Changing a nanobody against a Pseudomonas Imm50 protein

The target is an Imm50 family immunity protein from Pseudomonas: MEIWTENLVDATALKAIYGQDMPSLEGINLHGIDIQRDGPRVLLRFDLREFPKQPPKKWESSGFNRVQLRLLAVGVSELQINGLQSNCILDLSVTEEKGVIRLRADNGAVKIDIAAEHLIIDGVSAYCDE

The starting binder is a nanobody of 120 residues: QVQLQESGGGLVQAGGSLRLSCAASGRTSSISVIAWFRQTPGKEREFVAAITWKHGYTLYADSVKGRLTISRGNAKNTVSLQMNVLKPDDTAVYYCAAKRGPSLSRYDYWGQGTQVTVSS

Backbone model:
């Protein structure tokens, strides 16, 4: 079993929320992609399928049921995005080969392929989706 | 093989400032990330800040955002940690650490540490 979080510059924000049960990137709901030439950088913003078993008290008291991750790829050398959907459910893979981190997803309608030098958690938040 | 040496620690009053420096030597061409950690006796080592070497992207622990700034130093192969508005809770041994390659979650190289003591 691969642990995608081993490719992060730092996993502390995720560990604080998920503890030992680090979330998978299967079935993520992609909300947005932000591309900036400075870096170059690509930010993926998506909901994780898994809600933490022991959520922060503020999240629990607020009735939050979704976790959104801002995943930032830095030093991007390859970027392919083909297709888009308003309900974009993806299995996102993160691998490392010869010092390059690759983020890939292909659900038949949307294809994403990103090559980068670093992968960073830019933020973790929660919200309520009815 | 990479060696890291911290400097700049010391005793400072609450509200004061210190500037830590980390000098890297040896086979530094493979360094991809340099970070600062801190540790109080009896507690686990805590991530403070990191900088990606090639691109200069910075990452901070929430507890230090807005007060501490990581940057490249003026001298070759150095990284600085500017520490402002210091609190007694910032008292710790500060360690410089380095990663090789972009994908490792572990830091392979560590300095000996420098003591920062913040008095009230």

The site combines a strand surface, where the target's Leu72, Val74, His118 and Ile120 lie among Arg41, Glu117 and Asp122, with the N-terminal stretch around Val9 and an acidic patch at Glu6 and Glu96. The binder's CDR2 loop covers the strands, CDR1 meets Val9, and CDR3 reaches the acidic patch. Numbering is sequential along each chain, with no antibody scheme.

All structures and binding effects here are computed, and none has been tested experimentally. Each mutant is built on the best design so far, called the reference.

The mutant p.Leu59Tyr/p.Ser103Gly/p.Ser105Tyr/p.Tyr107Phe is predicted to grip the target less firmly than the starting reference. Beforehand, the binder's Leu59 rests on target Ile120, Ser103 on Glu96 and Ser105 on Glu6, while Tyr107 grazes Val9. The mutant cannot be placed reliably, so its contacts offer no explanation.

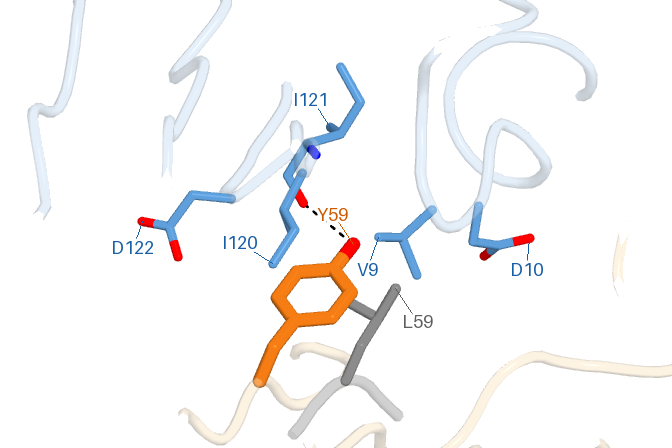
The change p.Leu59Tyr near target Val9 and Ile120, with the old side chain gray, the new one orange and target residues blue. Only one of the repeated predictions is pictured each time, with dashes for its possible hydrogen bonds; the text follows the consensus of the predictions, so the two can differ.

With p.Tyr57Asp, the binder is predicted to perform like the reference, which stays. In CDR2, Tyr57 lies against target Arg41, Leu72, Val74 and Ile120 and hydrogen-bonds to Asp122. Aspartate reaches only Arg41 and Val74, but forms a salt bridge with the arginine, which may repay the lost ring contacts.

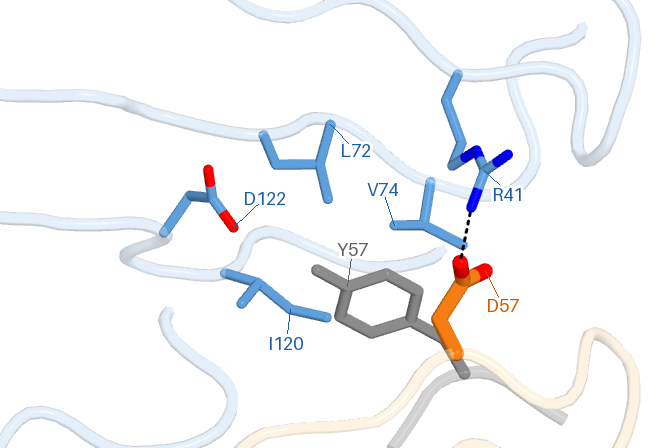
The change p.Tyr57Asp with target Arg41, Leu72, Val74, Ile120 and Asp122.

With p.Leu104Lys, the modeled complex seems more tightly bound. This CDR3 residue goes from brushing target Glu6 to resting against it, and a positive side chain probably suits the acidic surroundings better than a hydrophobic one. The mutant becomes the reference.

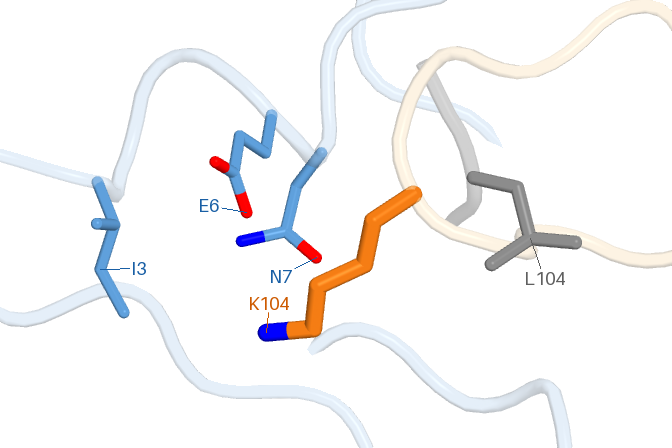
The change p.Leu104Lys beside target Ile3, Glu6 and Asn7.

With p.Lys54Tyr, the binder is expected to hold the target less firmly. Lys54 in CDR2 forms a salt bridge with target Glu117, whereas the uncharged tyrosine finds no lasting partner. Losing that charge pair is the likely cost, and lysine stays.

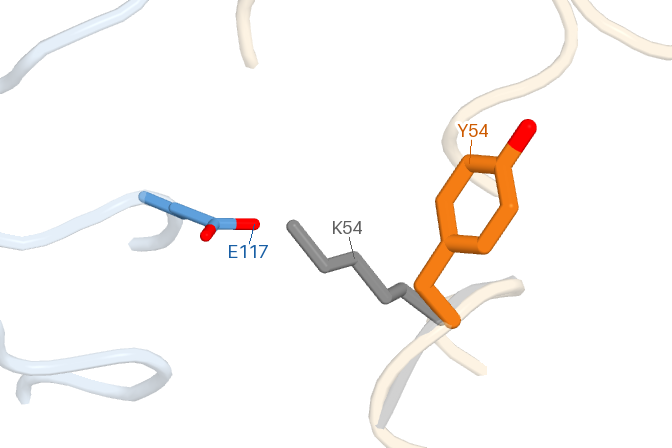
The change p.Lys54Tyr beside target Glu117.

Consider p.Val33Ile/p.Tyr57Lys/p.Pro102Ser/p.Tyr107Leu: predicted affinity falls far below that of the reference. There, the binder's Val33 and, faintly, Tyr107 meet target Val9, Pro102 lies on Glu96 and Gly99, and Tyr57 covers Arg41, Leu72 and Val74. A lysine near Arg41 could be repelled, but without a dependable model of the mutant this is a guess.

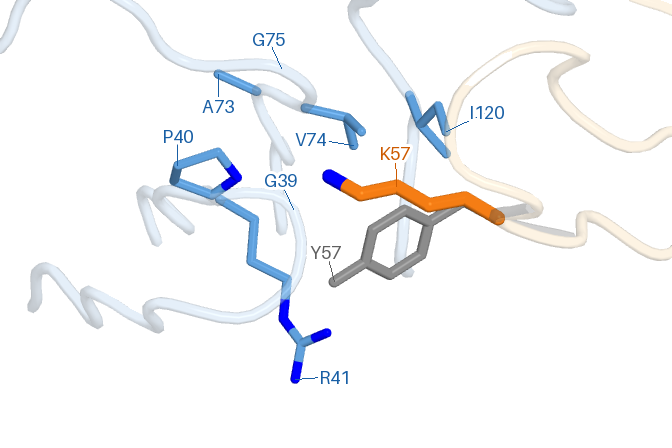
The change p.Tyr57Lys, laid onto the earlier design's pose, near target Arg41 and Val74.

When p.His55Tyr/p.Thr58Gly/p.Ser105Gly/p.Tyr107Trp is introduced, the predicted complex is tighter. Like histidine, the binder's Tyr55 meets target Gly39, Val74 and Gly75 and hydrogen-bonds to Glu117. It gives up a hydrogen bond to the Gly39 backbone but adds contact with His118. Binder positions 58 and 105 have no stable contact before or after, and 107 still only skims Val9. The larger ring at 55 is a plausible contributor, though nothing isolates it. All four changes carry forward.

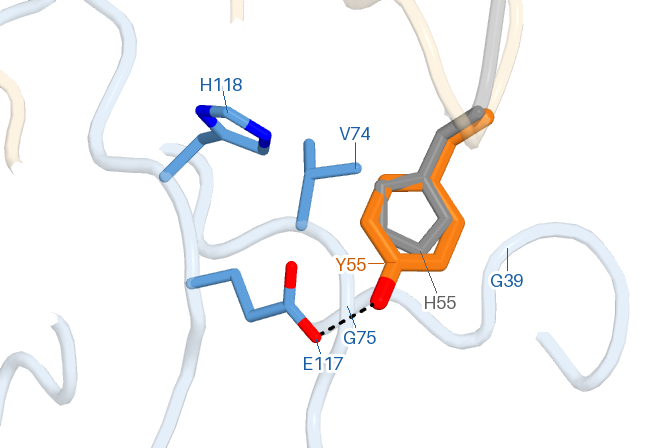
The change p.His55Tyr among target Gly39, Val74, Gly75, Glu117 and His118.

The change p.Lys99Arg yields a binder predicted to grip more firmly, and it joins the reference. Both versions of this CDR3 residue hydrogen-bond to the backbone of target Val9, so the contacts do not explain the gain. Arginine's broad guanidinium group may offer better bonding geometry.

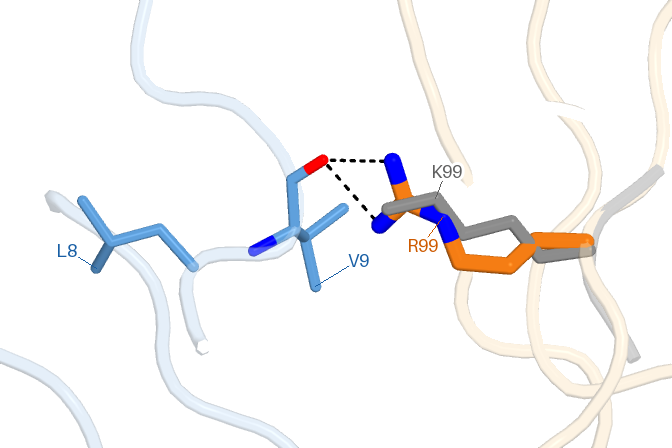
The change p.Lys99Arg beside target Leu8 and Val9.

The mutant p.Tyr57Arg/p.Leu59Gln/p.Arg99Tyr is predicted to underperform the reference by a wide margin. It puts polar side chains where the binder's Tyr57 and Leu59 cover target Val9, Leu72, Val74 and Ile120, and removes the arginine that bonds to the Val9 backbone. Losing hydrophobic cover could matter, but no trustworthy arrangement emerges to show it.

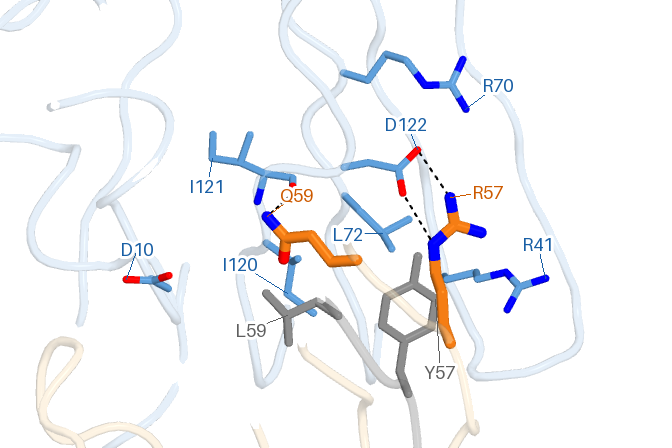
The changes p.Tyr57Arg/p.Leu59Gln near target Arg41, Leu72, Ile120 and Asp122.

With p.Pro102Gly, the modeled complex seems just as tightly bound. In the current reference, Pro102 of CDR3 has no persistent target contact, and glycine only brushes target Glu96. The rigid ring appears dispensable, but the reference is unchanged.

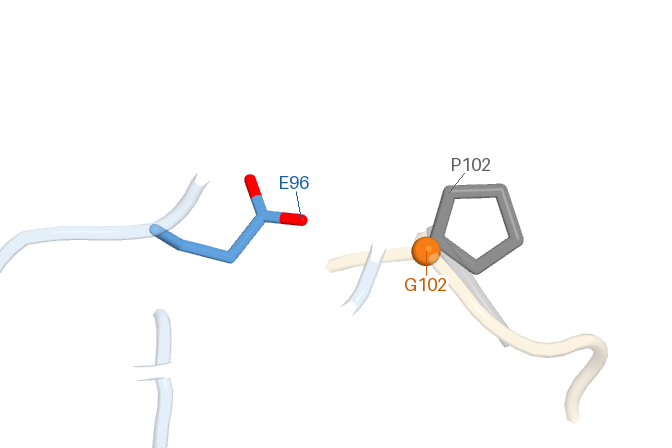
The change p.Pro102Gly beside target Glu96.

With p.Val33Thr/p.Thr52Lys/p.Tyr55Val/p.Leu59Thr, the binder is expected to hold the target far less firmly. Every replaced residue has an interface role: Val33 on target Val9, Thr52 on His118, Tyr55 around Val74 and Glu117, and Leu59 on Val9 and Ile120. The mutant's placement is uncertain, though smaller or more polar side chains would plausibly fit these surfaces poorly.

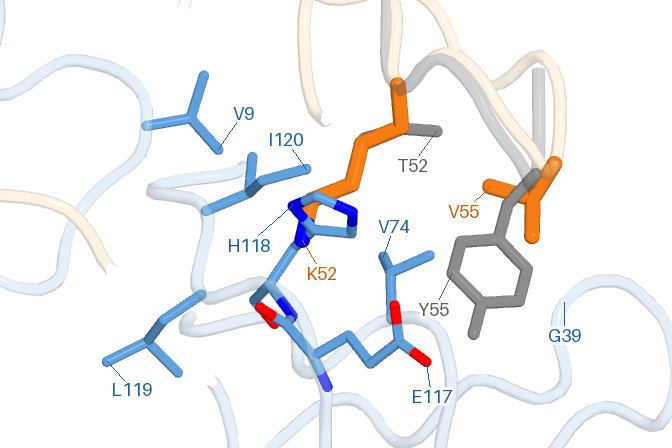
The changes p.Thr52Lys/p.Tyr55Val, laid onto the earlier design's pose, near target Val74, Glu117 and His118.

Consider p.Ile34Val/p.Lys54Arg/p.Gly58Pro: relative to the reference, predicted affinity is lowered. The binder's Arg54 keeps the salt bridge to target Glu117, and positions 34 and 58 still lack stable contacts, but Tyr55 loses touch with target His118. Proline's constrained backbone or the bulkier arginine might shift CDR2.

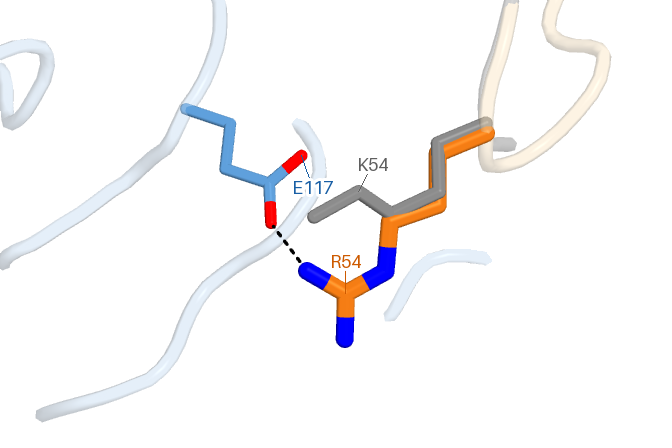
The change p.Lys54Arg beside target Glu117.

When p.Ser32Gly/p.Thr52Val/p.Tyr55Leu/p.Leu59Trp is introduced, the predicted complex is much weaker. Binder positions 32, 52 and 59 keep their partners, but Leu55 retains only target Gly39 and cannot hydrogen-bond to Glu117. The unchanged Tyr57 also loses target Ile120 and Asp122. New contacts from Pro102 to target Ile101 and from Trp107 to Val9 apparently cannot offset a loosened CDR2.

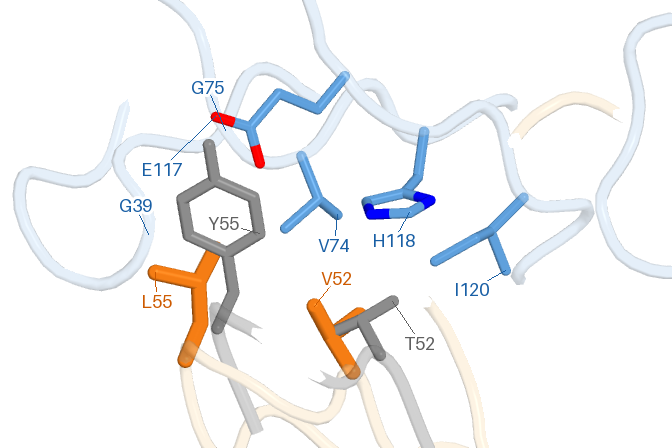
The changes p.Thr52Val/p.Tyr55Leu near target Gly39, Val74, Glu117 and His118.

The mutant p.Tyr57Met/p.Arg99Gly/p.Lys104Arg is predicted to grip far less firmly. Its Met57 meets target Arg41 and Val74 but loses Leu72, Ile120 and Asp122, and Gly99 gives up the bond to the Val9 backbone. Arg104 keeps the salt bridge that lysine by now makes with target Glu96, adds one to Glu2 and hydrogen-bonds to Asn7. The losses seem to outweigh these richer polar contacts.

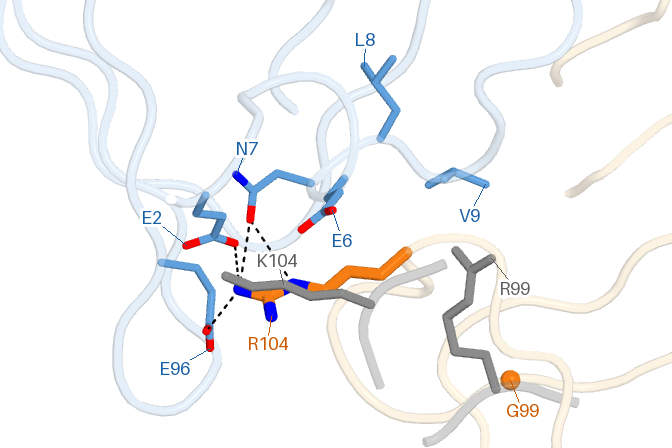
The changes p.Arg99Gly/p.Lys104Arg near target Glu2, Asn7, Val9 and Glu96.

With p.Thr52Val/p.Tyr55Leu/p.Trp107Tyr, the binder is predicted to fall far short of the reference. Its Val52 keeps target His118 and adds Ile120, and position 107 remains marginal. Leu55 reaches Gly39 and Val74 but loses Gly75, Glu117 and His118, while the binder's Tyr57 slips off Val74. Suspicion again falls on leucine at 55, although both mutants that carry it also carry Val52.

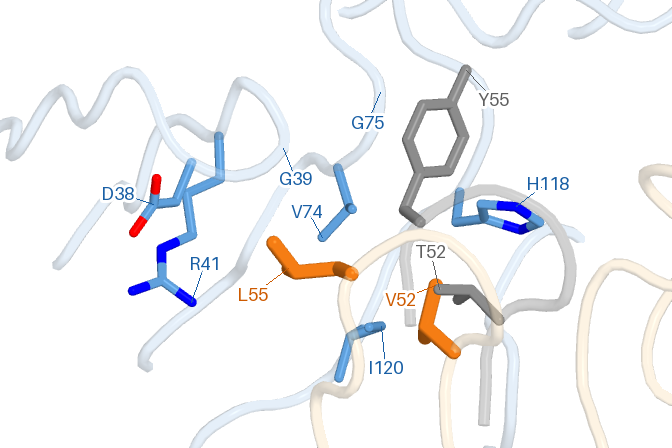
The changes p.Thr52Val/p.Tyr55Leu near target Gly39, Val74, His118 and Ile120.

With p.Ile34Val alone, the modeled complex seems as tightly bound as the reference, which stays. Neither side chain at this CDR1 position engages the target, and a new hydrogen bond from the binder's Lys104 to target Asn7 brings no evident benefit. The earlier loss involving Val34 therefore more likely came from Arg54 or Pro58.

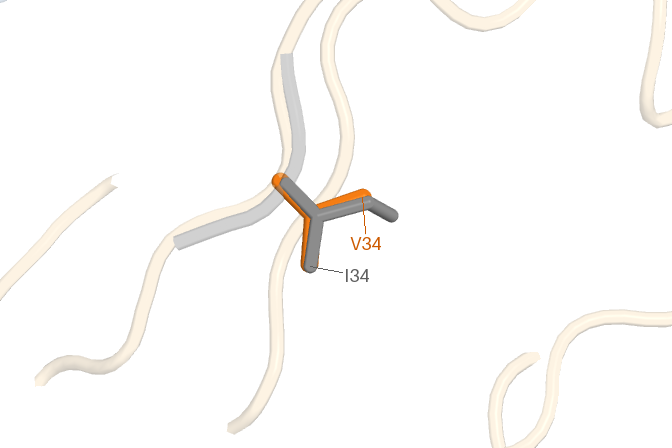
The change p.Ile34Val, with no target residue close enough to draw.

With p.Ser32Leu/p.Tyr55Ser/p.Tyr57Met/p.Arg99Leu, the binder is expected to hold the target much less firmly. Its Ser32 only grazes target His118, but the two tyrosines cover the strands and Arg99 bonds to the Val9 backbone. Removing these together probably strips away too much, though the new contacts cannot be modeled with confidence.

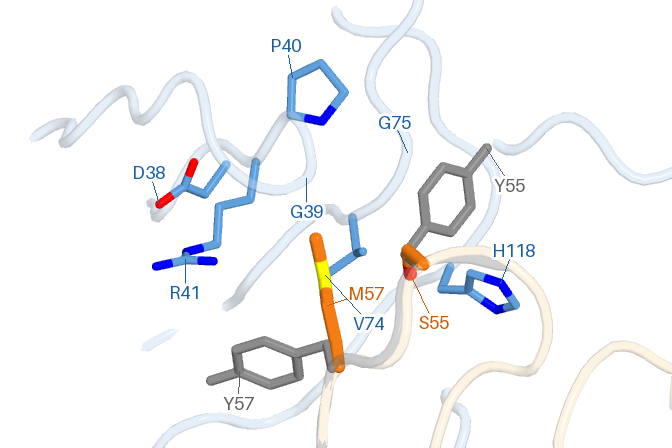
The changes p.Tyr55Ser/p.Tyr57Met, laid onto the earlier design's pose, near target Gly39, Arg41, Val74 and His118.

Consider p.Gly56Glu/p.Gly101Lys/p.Pro102Gly: predicted affinity is raised, and all three changes enter the reference. Binder positions 56 and 101 make no lasting contact before or after, and Gly102 only skims target Glu96 and Gly99, so the contacts leave the gain unexplained. Since Gly102 alone made little difference, the new charges or their combination with it may be responsible, perhaps through longer-range attraction or loop shape.

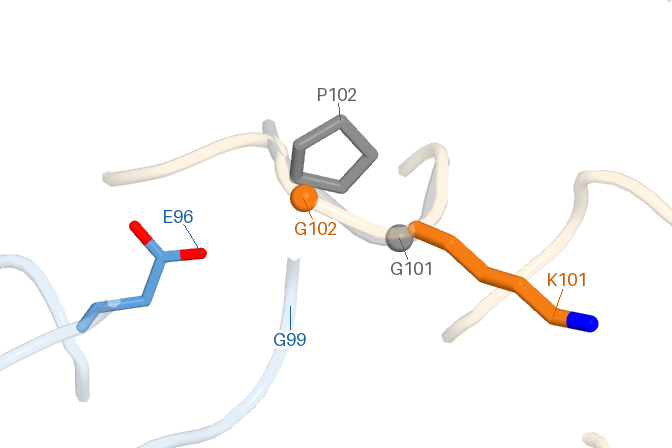
The changes p.Gly101Lys/p.Pro102Gly near target Glu96 and Gly99.

When p.Gly102Ala is introduced, the predicted complex is essentially no different. Alanine makes the same glancing contact with target Glu96 and Gly99, suggesting that a methyl group here neither fills a gap nor clashes. Glycine stays.

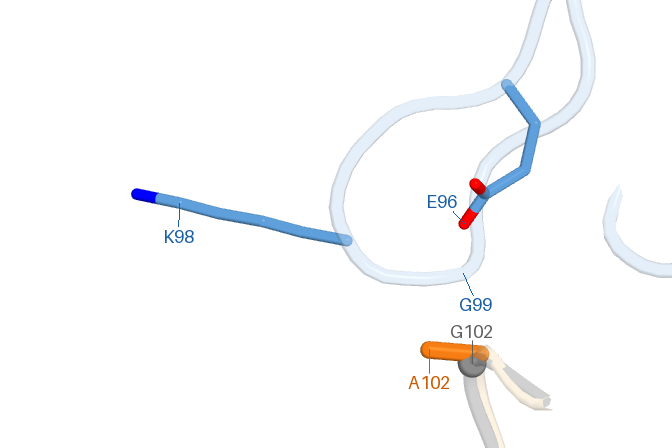
The change p.Gly102Ala near target Glu96, Lys98 and Gly99.

The best design overall carries p.His55Tyr/p.Gly56Glu/p.Thr58Gly/p.Lys99Arg/p.Gly101Lys/p.Pro102Gly/p.Leu104Lys/p.Ser105Gly/p.Tyr107Trp. It is predicted to bind far better than the start, with a confidently modeled interface.

Its sequence is: QVQLQESGGGLVQAGGSLRLSCAASGRTSSISVIAWFRQTPGKEREFVAAITWKYEYGLYADSVKGRLTISRGNAKNTVSLQMNVLKPDDTAVYYCAARRKGSKGRWDYWGQGTQVTVSS

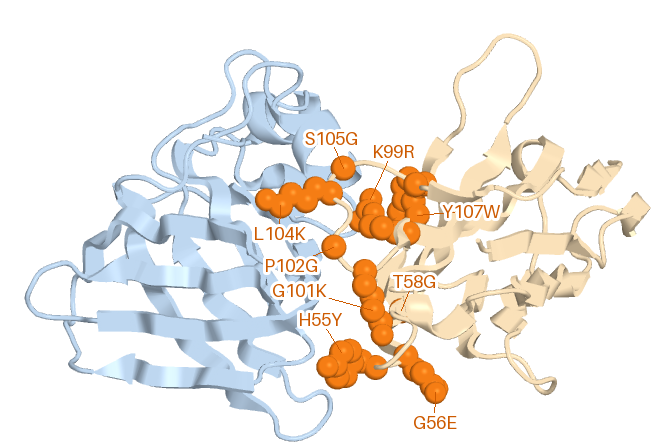
The whole final complex, with the target pale blue, the binder pale orange and side chains that differ from the start as orange spheres.

Against this target, the predictions favor a CDR2 that covers the strands with rings able to hydrogen-bond. The binder's Tyr55 lies on target Val74, Gly75 and His118 and bonds to Glu117, while Tyr57 covers Leu72, Val74 and Ile120 and bonds to Asp122, although aspartate at 57 does about as well in the starting design. Alongside them, Lys54 supplies a positive charge for Glu117, and the compact Thr52 sits on His118.

Near the target's N-terminus, the favored binder keeps hydrophobic Val33 and Leu59 against Val9, framework Phe47 against Asp10, and Arg99 bonded to the backbone of Leu8 and Val9. The acidic patch favors a positive residue at binder position 104, where lysine ends up pairing with Glu2 and Glu96, while neighboring Gly105 bonds backbone to backbone with target Glu6. Binder positions 34 and 102 tolerate the small side chains tried.

The predictions argue against removing the charge at 54. They also disfavor combinations that put small or aliphatic residues at 55, positive residues or methionine at 57, or uncharged residues at 99, or that replace Leu59, although those changes were only seen in company with others.